# Editing a nanobody against a SnoaL-like domain protein

The target is a SnoaL-like domain protein from Roseobacteraceae.

Target sequence: MSDAIIQFFAAWGMEDAEARATSIRDSVAPAFHYLDPRTPEPISSFDDLVAYVAMYTQFAPGASAEVRNLSETSGHFRATVAFCMADGQVQMGQYFIECDTDNRPLRLIGFAGLGDPA

Starting nanobody (VHH): DVQLVESGGGLVQAGGSLRLSCAASGFTFRVLYMYWGRQAPGKGREWVSGIDGAIDGAYYASSVKGRFTISRDNAKNTLYLQMNNLKPEDTALYYCATMSATFGGRLKVYEYWGQGTQVTVSS

Backbone model:
């Protein structure tokens, strides 16, 4: 189990901006690429990723993100993440994550929801 | 130029309703988050309700959940806040805000606020 993946998502719920930035830097690989449904192009610098996560914390005060399930195939992970809103709503997402040789996220690709079949 | 113009505020009796509108213009790239905030006299800003366009999520502060409904009309580029069962403690300047970003190279965050519309709820 990758503690770095859990640490990364835990940062999405940190209110203290300096602690949040430190936690993000400590969790992702230096050459990381981050994508989710809001990012038409990859985020690939720490400062940009920190700014991106900060927008979420301002938009959703009191929200958090929790890894609910983590499975692995040959250095690639599927993380099922619960984004828990302050109003009690839970928004589910899934991330495909490739880690580097130090087990830090190198590529993170997020999807909204759980992939409900039509 | 991006502009956010709120309207629909006014004086209303407790238990009454108001519908706020925020007309948005001048956007050239996707707005990621939209929300309503309020500021009562002598108090700090309070987040009220937000909408996340990527997942169609609408979220509320506990103090307004069940009474307020946020929505948007993408064709009119307008954000709404339906406020029902208003209470004197809802008295505040209500403002809308948006957050957008450009990607590629360096990420640039753009935050825009309206001037606000006053809501006054009498007992």
């Amino acid at each position: 189990m990758s503690d770095a993946i859990i640490q990364f998502f835990a940062a999405w719920g940190m209110e203290d901006a300096e602690a949040r930035a430190t936690s993000i830097r400590d969790s992702v690989a230096p050459a990381f690429h981050y994508l989710d449904p809001r990012t038409p192009e990859p985020i690939s610098s720490f400062d940009d990723l920190v700014a991106y996560v900060a927008m979420y914390t301002q938009f959703a005060p009191g929200a958090s993100a929790e890894v609910r399930n983590l499975s692995e195939t040959s250095g690639h992970f599927r993380a099922t993440v619960a984004f828990c809103m302050a109003d009690g709503q839970v928004q589910m997402g899934q991330y495909f994550i490739e880690c580097d040789t130090d087990n830090r996220p190198l590529r993170l690709i997020g999807f909204a929801g759980l992939g409900d079949p039509a | 130029d991006v502009q956010l113009v709120e309207s629909g505020g006014g004086l209303v009796q407790a238990g009454g309703s108001l519908r706020l509108s925020c007309a948005a213009s001048g956007f050239t790239f996707r707005v990621l988050y939209m929300y309503w905030g309020r500021q009562a006299p002598g108090k700090g800003r309070e987040w009220v309700s937000g909408i996340d366009g990527a997942i169609d999520g609408a979220y509320y502060a506990s103090s307004v959940k069940g009474r307020f409904t946020i929505s948007r009309d993408n064709a009119k580029n307008t954000l709404y806040l339906q406020m029902n069962n208003l209470k004197p403690e809802d008295t505040a300047l209500y403002y809308c805000a948006t957050m957008s970003a450009t990607f590629g190279g360096r990420l640039k965050v753009y935050e825009y606020w309206g001037q606000g519309t006053q809501v006054t709820v009498s007992s």

The target's site includes a helical face running from Asp48 to Phe59, a loop from Pro37 to Ile43, and a strand-and-loop patch around Met85, Gln89 and Gln91. Numbering is sequential along each chain and follows no antibody scheme.

All structures are computed, and each effect comes from comparing predicted interfaces, with nothing measured. Each candidate edits the working design, meaning the best nanobody so far, and its edits are carried forward only if predicted binding improves.

## Contacts across the CDR loops

Make the call on aspartate 52 to valine with alanine 54 to tyrosine: keep, cut, or indifferent?

Result: Cut; predicted binding worsens sharply. In CDR2, Asp52 forms a salt bridge with target Arg38, and Ala54 rests against the same arginine. The candidate has no reliable bound structure, so lost charge pairing and crowding by tyrosine are only possible causes.

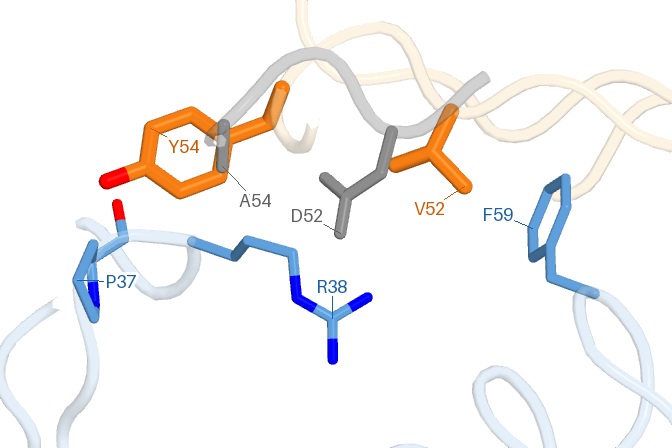
Aspartate 52 to valine and alanine 54 to tyrosine, with old side chains gray, new ones orange, and target Pro37, Arg38 and Phe59 blue. The close-ups each come from a single predicted structure, whose polar contacts are dashed; the text goes by what most predictions agree on, which may be fewer bonds.

What is the expected outcome of tyrosine 33 to valine, tyrosine 35 to glutamate and tyrosine 59 to threonine?

Result: Greatly diminished predicted binding. Binder Tyr33 lies against target Arg38, Met55, Tyr56 and Phe59, binder Tyr35 hydrogen-bonds to target Gln58, and binder Tyr59 covers target Phe59, Met85, Gln89 and Gln91. The smaller replacements probably cannot fill that space, though their placement is uncertain and no single edit can be blamed.

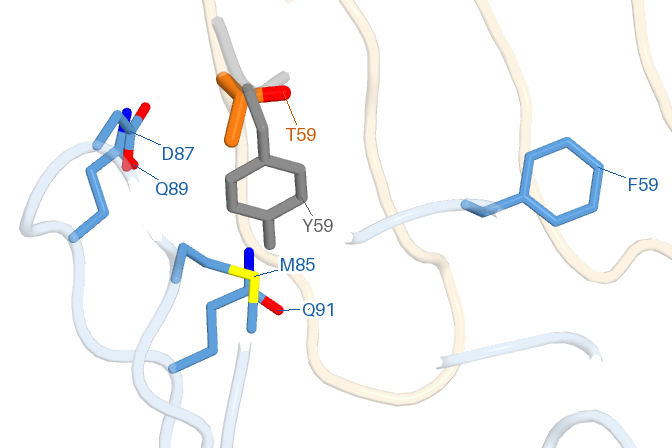
Tyrosine 59 to threonine, beside target Phe59, Met85, Gln89 and Gln91.

Does phenylalanine 103 to arginine compromise binding relative to the working design?

Result: Yes, it is predicted to. In CDR3, Phe103 sits against target Thr39, Pro40 and Ile43. Arginine's contacts are unresolved, but a flexible, charged chain plausibly suits this largely nonpolar patch less well than a flat ring.

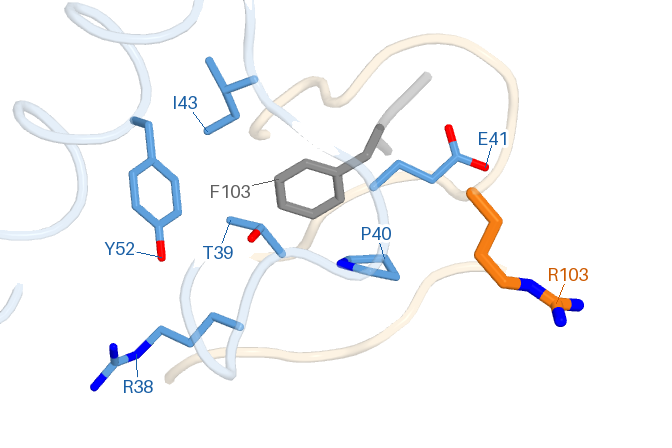
Phenylalanine 103 to arginine, overlaid on the earlier design's pose near target Thr39, Pro40 and Ile43.

After tyrosine 59 to arginine, methionine 99 to leucine and phenylalanine 103 to tyrosine, does the nanobody bind more or less avidly?

Result: Far less avidly, by prediction. The original residues span the site, with binder Met99 meeting target Met55, Gln58 and Phe59 in the middle. Bringing a charge toward target Met85 may be costly, but no dependable complex emerges and the effects cannot be separated.

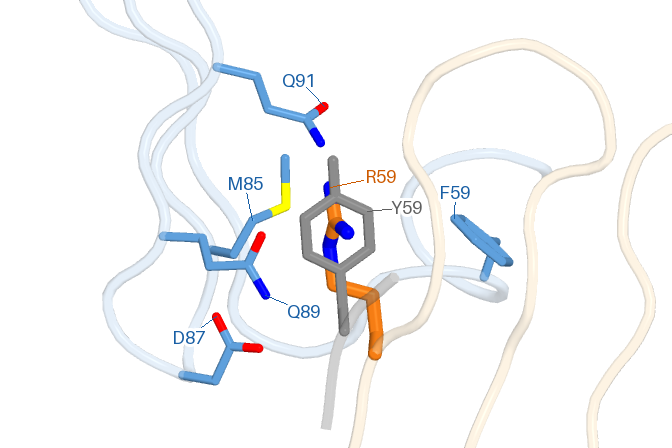
Tyrosine 59 to arginine, beside target Phe59, Met85, Asp87 and Gln91.

Do leucine 32 to phenylalanine and glycine 50 to asparagine weaken or strengthen binding?

Result: They greatly weaken modelled binding. Binder Leu32 leans on target Met55, while binder Gly50 only grazes target Phe59. Both edits add bulk, which suggests crowding, although the candidate cannot be placed well enough to show it.

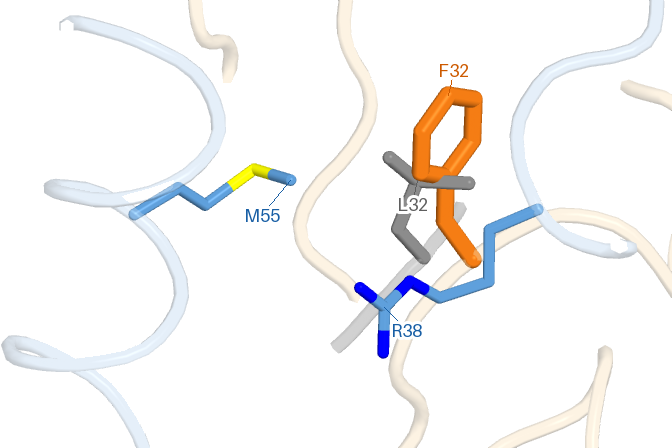
Leucine 32 to phenylalanine, near target Arg38 and Met55.

Is the effect on affinity of alanine 54 to glutamine, methionine 99 to asparagine and leucine 107 to tyrosine positive, negative, or null?

Result: Negative, as computed. Binder Ala54 touches target Arg38, binder Met99 meets the helical face, and binder Leu107 nestles among target Ile43, Asp48 and Tyr52. More polar replacements may spoil these fits, but their contacts are uncertain. The starting nanobody remains the working design.

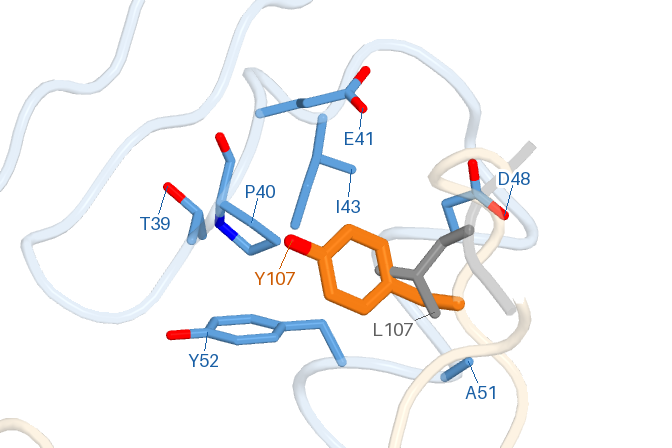
Leucine 107 to tyrosine, among target Ile43, Asp48, Ala51 and Tyr52.

## Around target Phe59 and the neighbouring strands

Keep, cut, or indifferent: glycine 57 to alanine with methionine 99 to isoleucine?

Result: Keep; predicted binding improves. Binder Ala57 reaches target Gln91, where glycine makes no lasting contact. Binder Ile99 retains methionine's contacts with target Met55, Gln58 and Phe59 using a stiffer, branched side chain. Either edit could supply the gain, and both enter the working design.

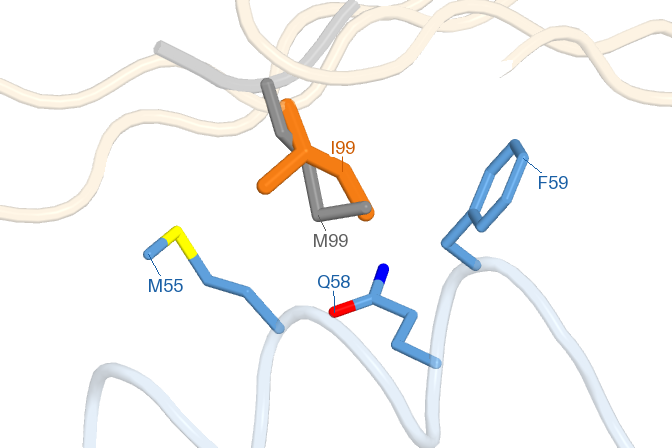
Methionine 99 to isoleucine, against target Met55, Gln58 and Phe59.

What binding outcome is expected from glycine 50 to isoleucine?

Result: Predicted binding diminishes. Binder Gly50 just brushes target Phe59, and with isoleucine the complex becomes uncertain. This position may have little room for a side chain, which also fits the earlier candidate carrying asparagine here.

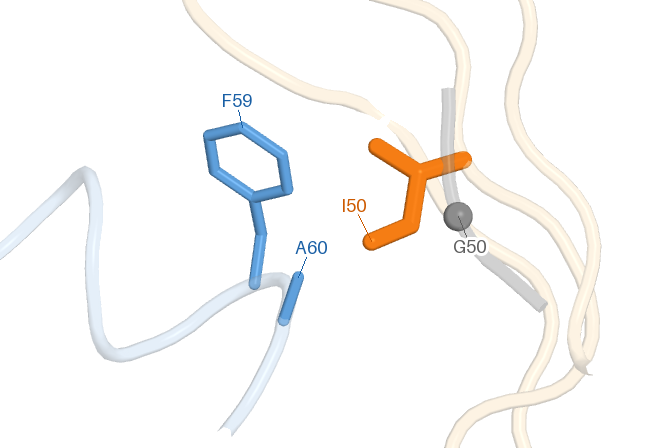
Glycine 50 to isoleucine, near target Phe59 and Ala60.

Does alanine 58 to threonine compromise binding?

Result: No, it is predicted to match the working design, which stays as it is. Binder Ala58 hydrogen-bonds to target Gln89 through its backbone, whereas threonine only skims that residue. Loosening this contact apparently costs little.

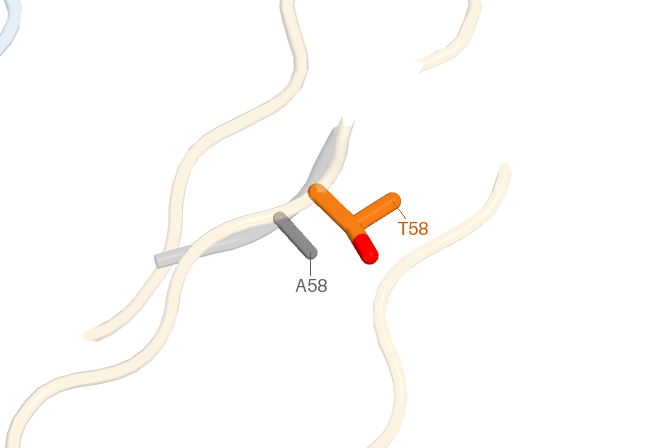
Alanine 58 to threonine, with no target residue close enough to draw.

## Along the helical face

After leucine 32 to valine and glutamate 111 to tyrosine, is binding more or less avid?

Result: Apparently neither; predicted binding looks unchanged. Binder Val32 still touches target Met55, and binder Tyr111 rests on target Gln58 in place of glutamate's hydrogen bond. The exchange seems even, and neither edit is adopted here.

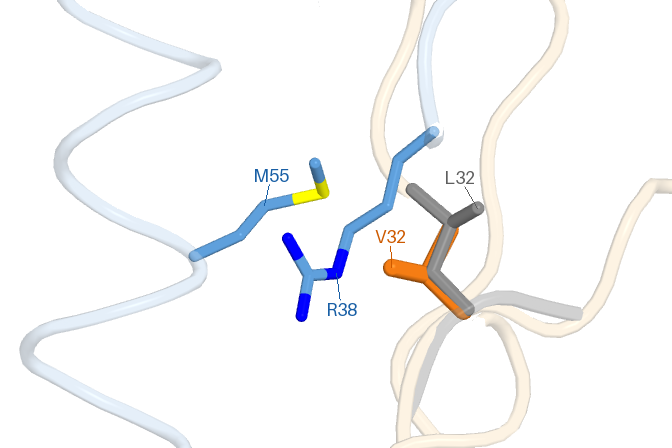
Leucine 32 to valine, near target Arg38 and Met55.

Do methionine 34 to glutamate, alanine 58 to threonine and valine 109 to isoleucine weaken or strengthen binding?

Result: Neither; modelled binding is steady, so the working design stands. Binder position 34 still only grazes target Phe59, and position 58 keeps its backbone bond to target Gln89. The longer Ile109 reaches target Ala51 as well as Met55. Elsewhere, binder Arg30 and Arg106 gain contacts while Ala101 and Leu107 lose some, perhaps cancelling out.

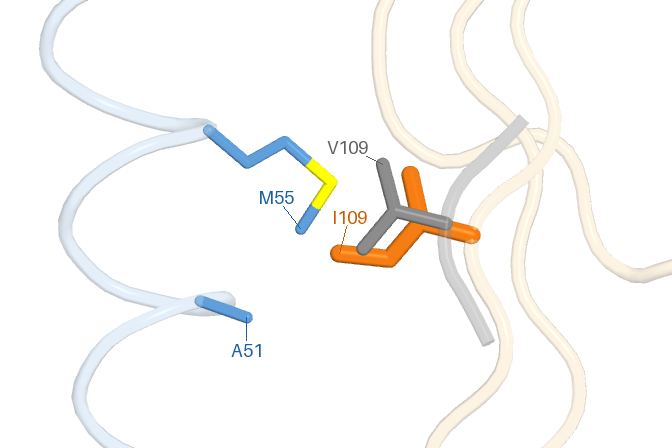
Valine 109 to isoleucine, beside target Ala51 and Met55.

Is the effect of threonine 102 to aspartate on affinity positive, negative, or null?

Result: Null in the prediction, and the edit is dropped. Neither side chain holds a contact with the target, so the new charge has no evident partner. Nearby, binder Leu107 trades target Ile43 for Ala51.

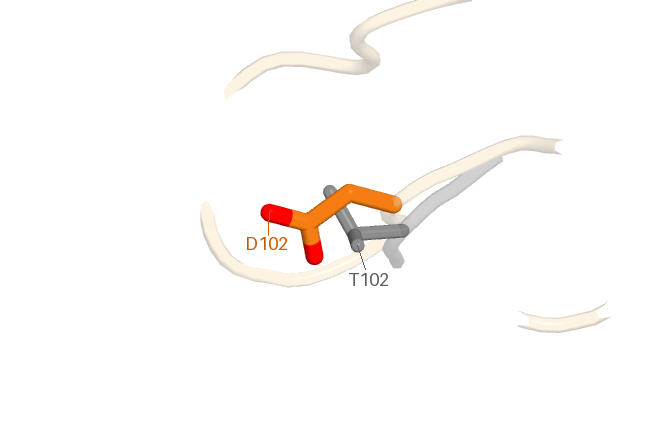
Threonine 102 to aspartate, with no target residue near enough to show.

What is the call on isoleucine 99 to histidine: keep, cut, or indifferent?

Result: Cut; predicted binding worsens. Histidine keeps target Met55 and Gln58 but loses Phe59, which both methionine and isoleucine reach. Binder Ala101 also leaves target Met55, and binder Glu111 loses its bond to target Gln58, although binder Arg30 gains target Pro40. A polar ring seems to fill this hydrophobic spot less well.

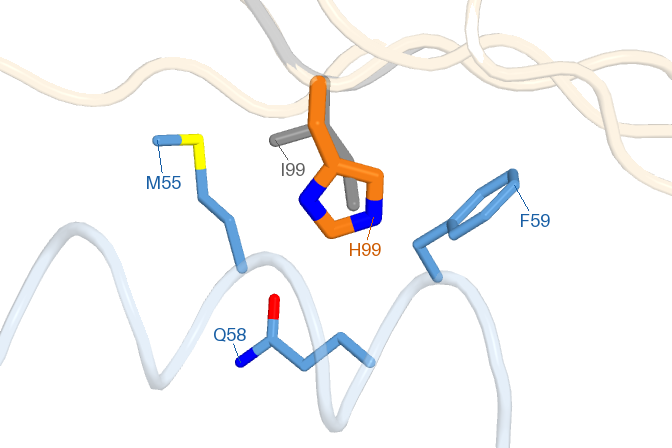
Isoleucine 99 to histidine, with target Met55, Gln58 and Phe59.

What is the expected outcome of leucine 107 to histidine?

Result: Diminished binding is predicted. The backbone bond to target Asp48 survives, but histidine gives up target Ile43 and Tyr52 while picking up Ala51. Binder Phe103 also slips off target Thr39. Leucine's nonpolar fit between loop and helix therefore probably matters beyond the backbone bond.

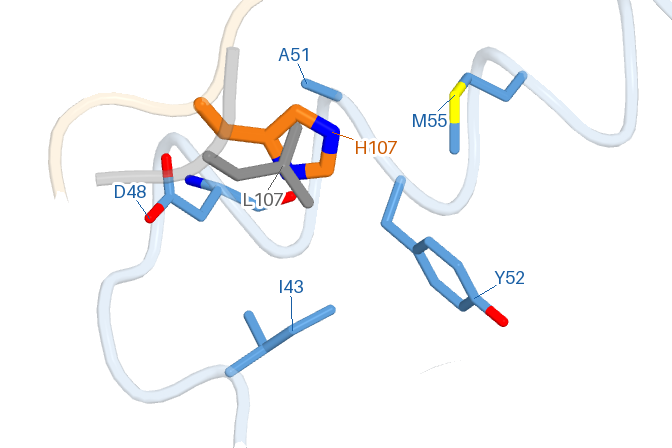
Leucine 107 to histidine, among target Ile43, Asp48, Ala51 and Tyr52.

## Both flanks of the site

Do tyrosine 59 to threonine, phenylalanine 103 to leucine and leucine 107 to histidine compromise binding?

Result: Yes, severely, in the prediction. The edits remove rings that cover target Met85 on one flank and Pro40 on the other, and no trustworthy arrangement remains. His107 is unfavorable alone, and losing either ring may deepen the damage.

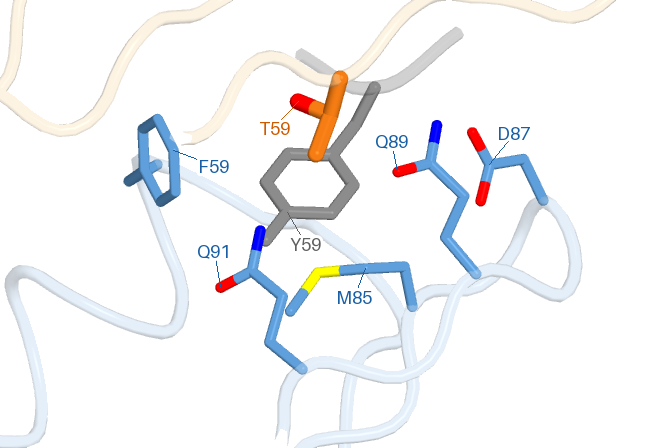
Tyrosine 59 to threonine, near target Phe59, Met85, Asp87 and Gln89.

After alanine 54 to lysine, tyrosine 59 to phenylalanine and leucine 107 to histidine, is binding more or less avid?

Result: Much less avid, as modelled. Beyond histidine's likely cost, lysine may repel target Arg38, and phenylalanine removes a hydroxyl near target Gln91. With the new contacts unresolved and the edits combined, this does not show that the hydroxyl is required.

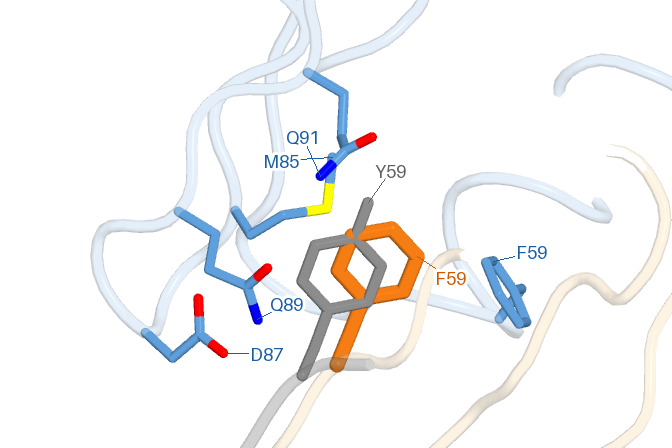
Tyrosine 59 to phenylalanine, beside target Phe59, Met85, Gln89 and Gln91.

## CDR1 and CDR2 near target Arg38

Do leucine 32 to valine, methionine 34 to glutamate and alanine 58 to threonine weaken or strengthen binding?

Result: They strengthen predicted binding, and all join the working design. Binder Val32 now touches target Arg38 as well as Met55, while positions 34 and 58 keep their contacts. Binder Arg30 gains target Pro40, and binder Leu107 and Val109 gain target Ala51, though binder Glu111 loses its hydrogen bond. Each edit appears earlier in a neutral candidate, so the combination may subtly reseat the nanobody.

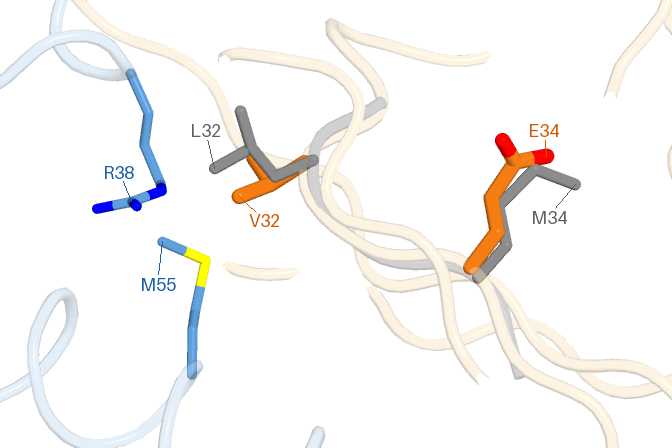
Leucine 32 to valine and methionine 34 to glutamate, with target Arg38 and Met55.

Is the effect of glycine 53 to valine on affinity positive, negative, or null?

Result: Positive, as computed, and the edit is kept. Neither residue steadily touches the target, and binder Tyr33 loses its hydrogen bond to target Arg38, so the contacts do not explain the gain. Valine might restrain CDR2 in a useful shape.

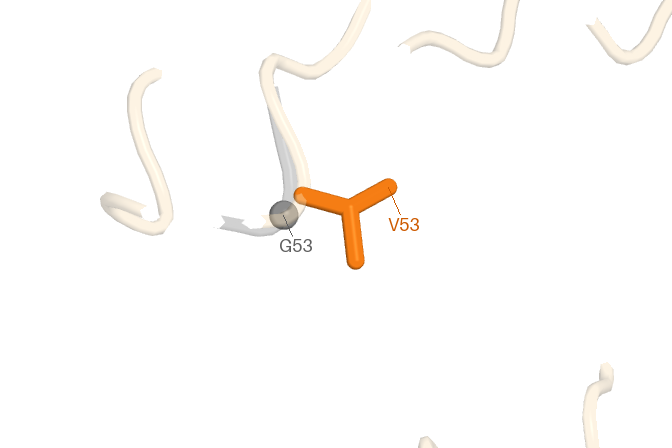
Glycine 53 to valine, with no target residue within drawing distance.

## The whole interface

The best design carries Val32, Glu34, Val53, Ala57, Thr58 and Ile99, and is predicted to bind far better than the start.

Final sequence: DVQLVESGGGLVQAGGSLRLSCAASGFTFRVVYEYWGRQAPGKGREWVSGIDVAIDATYYASSVKGRFTISRDNAKNTLYLQMNNLKPEDTALYYCATISATFGGRLKVYEYWGQGTQVTVSS

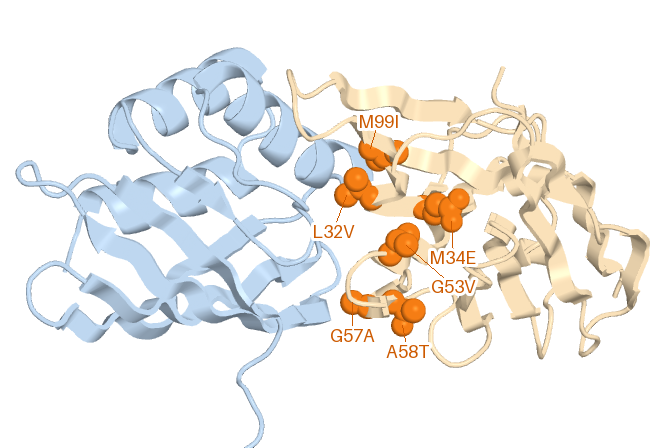
The final complex, with the target pale blue, the binder pale orange and side chains that differ from the start as orange spheres.

The predictions favor nonpolar cover over target Met55 and Phe59, supplied by binder Tyr33 and Ile99 with Val32 and Val109 alongside. Single edits give the clearest preferences: isoleucine over histidine at binder position 99, leucine over histidine at 107 against target Ile43 and Tyr52, and phenylalanine over arginine at 103 against target Pro40. In CDR2 they favor glycine at 50 and valine at 53.

Combined edits suggest, less firmly, keeping binder Asp52 paired with target Arg38, a small residue at binder position 54, and binder Tyr59 across the target's strands. The predictions argue against bulk at binder position 50, polar or charged replacements at the hydrophobic contacts, and removing several aromatic rings at once.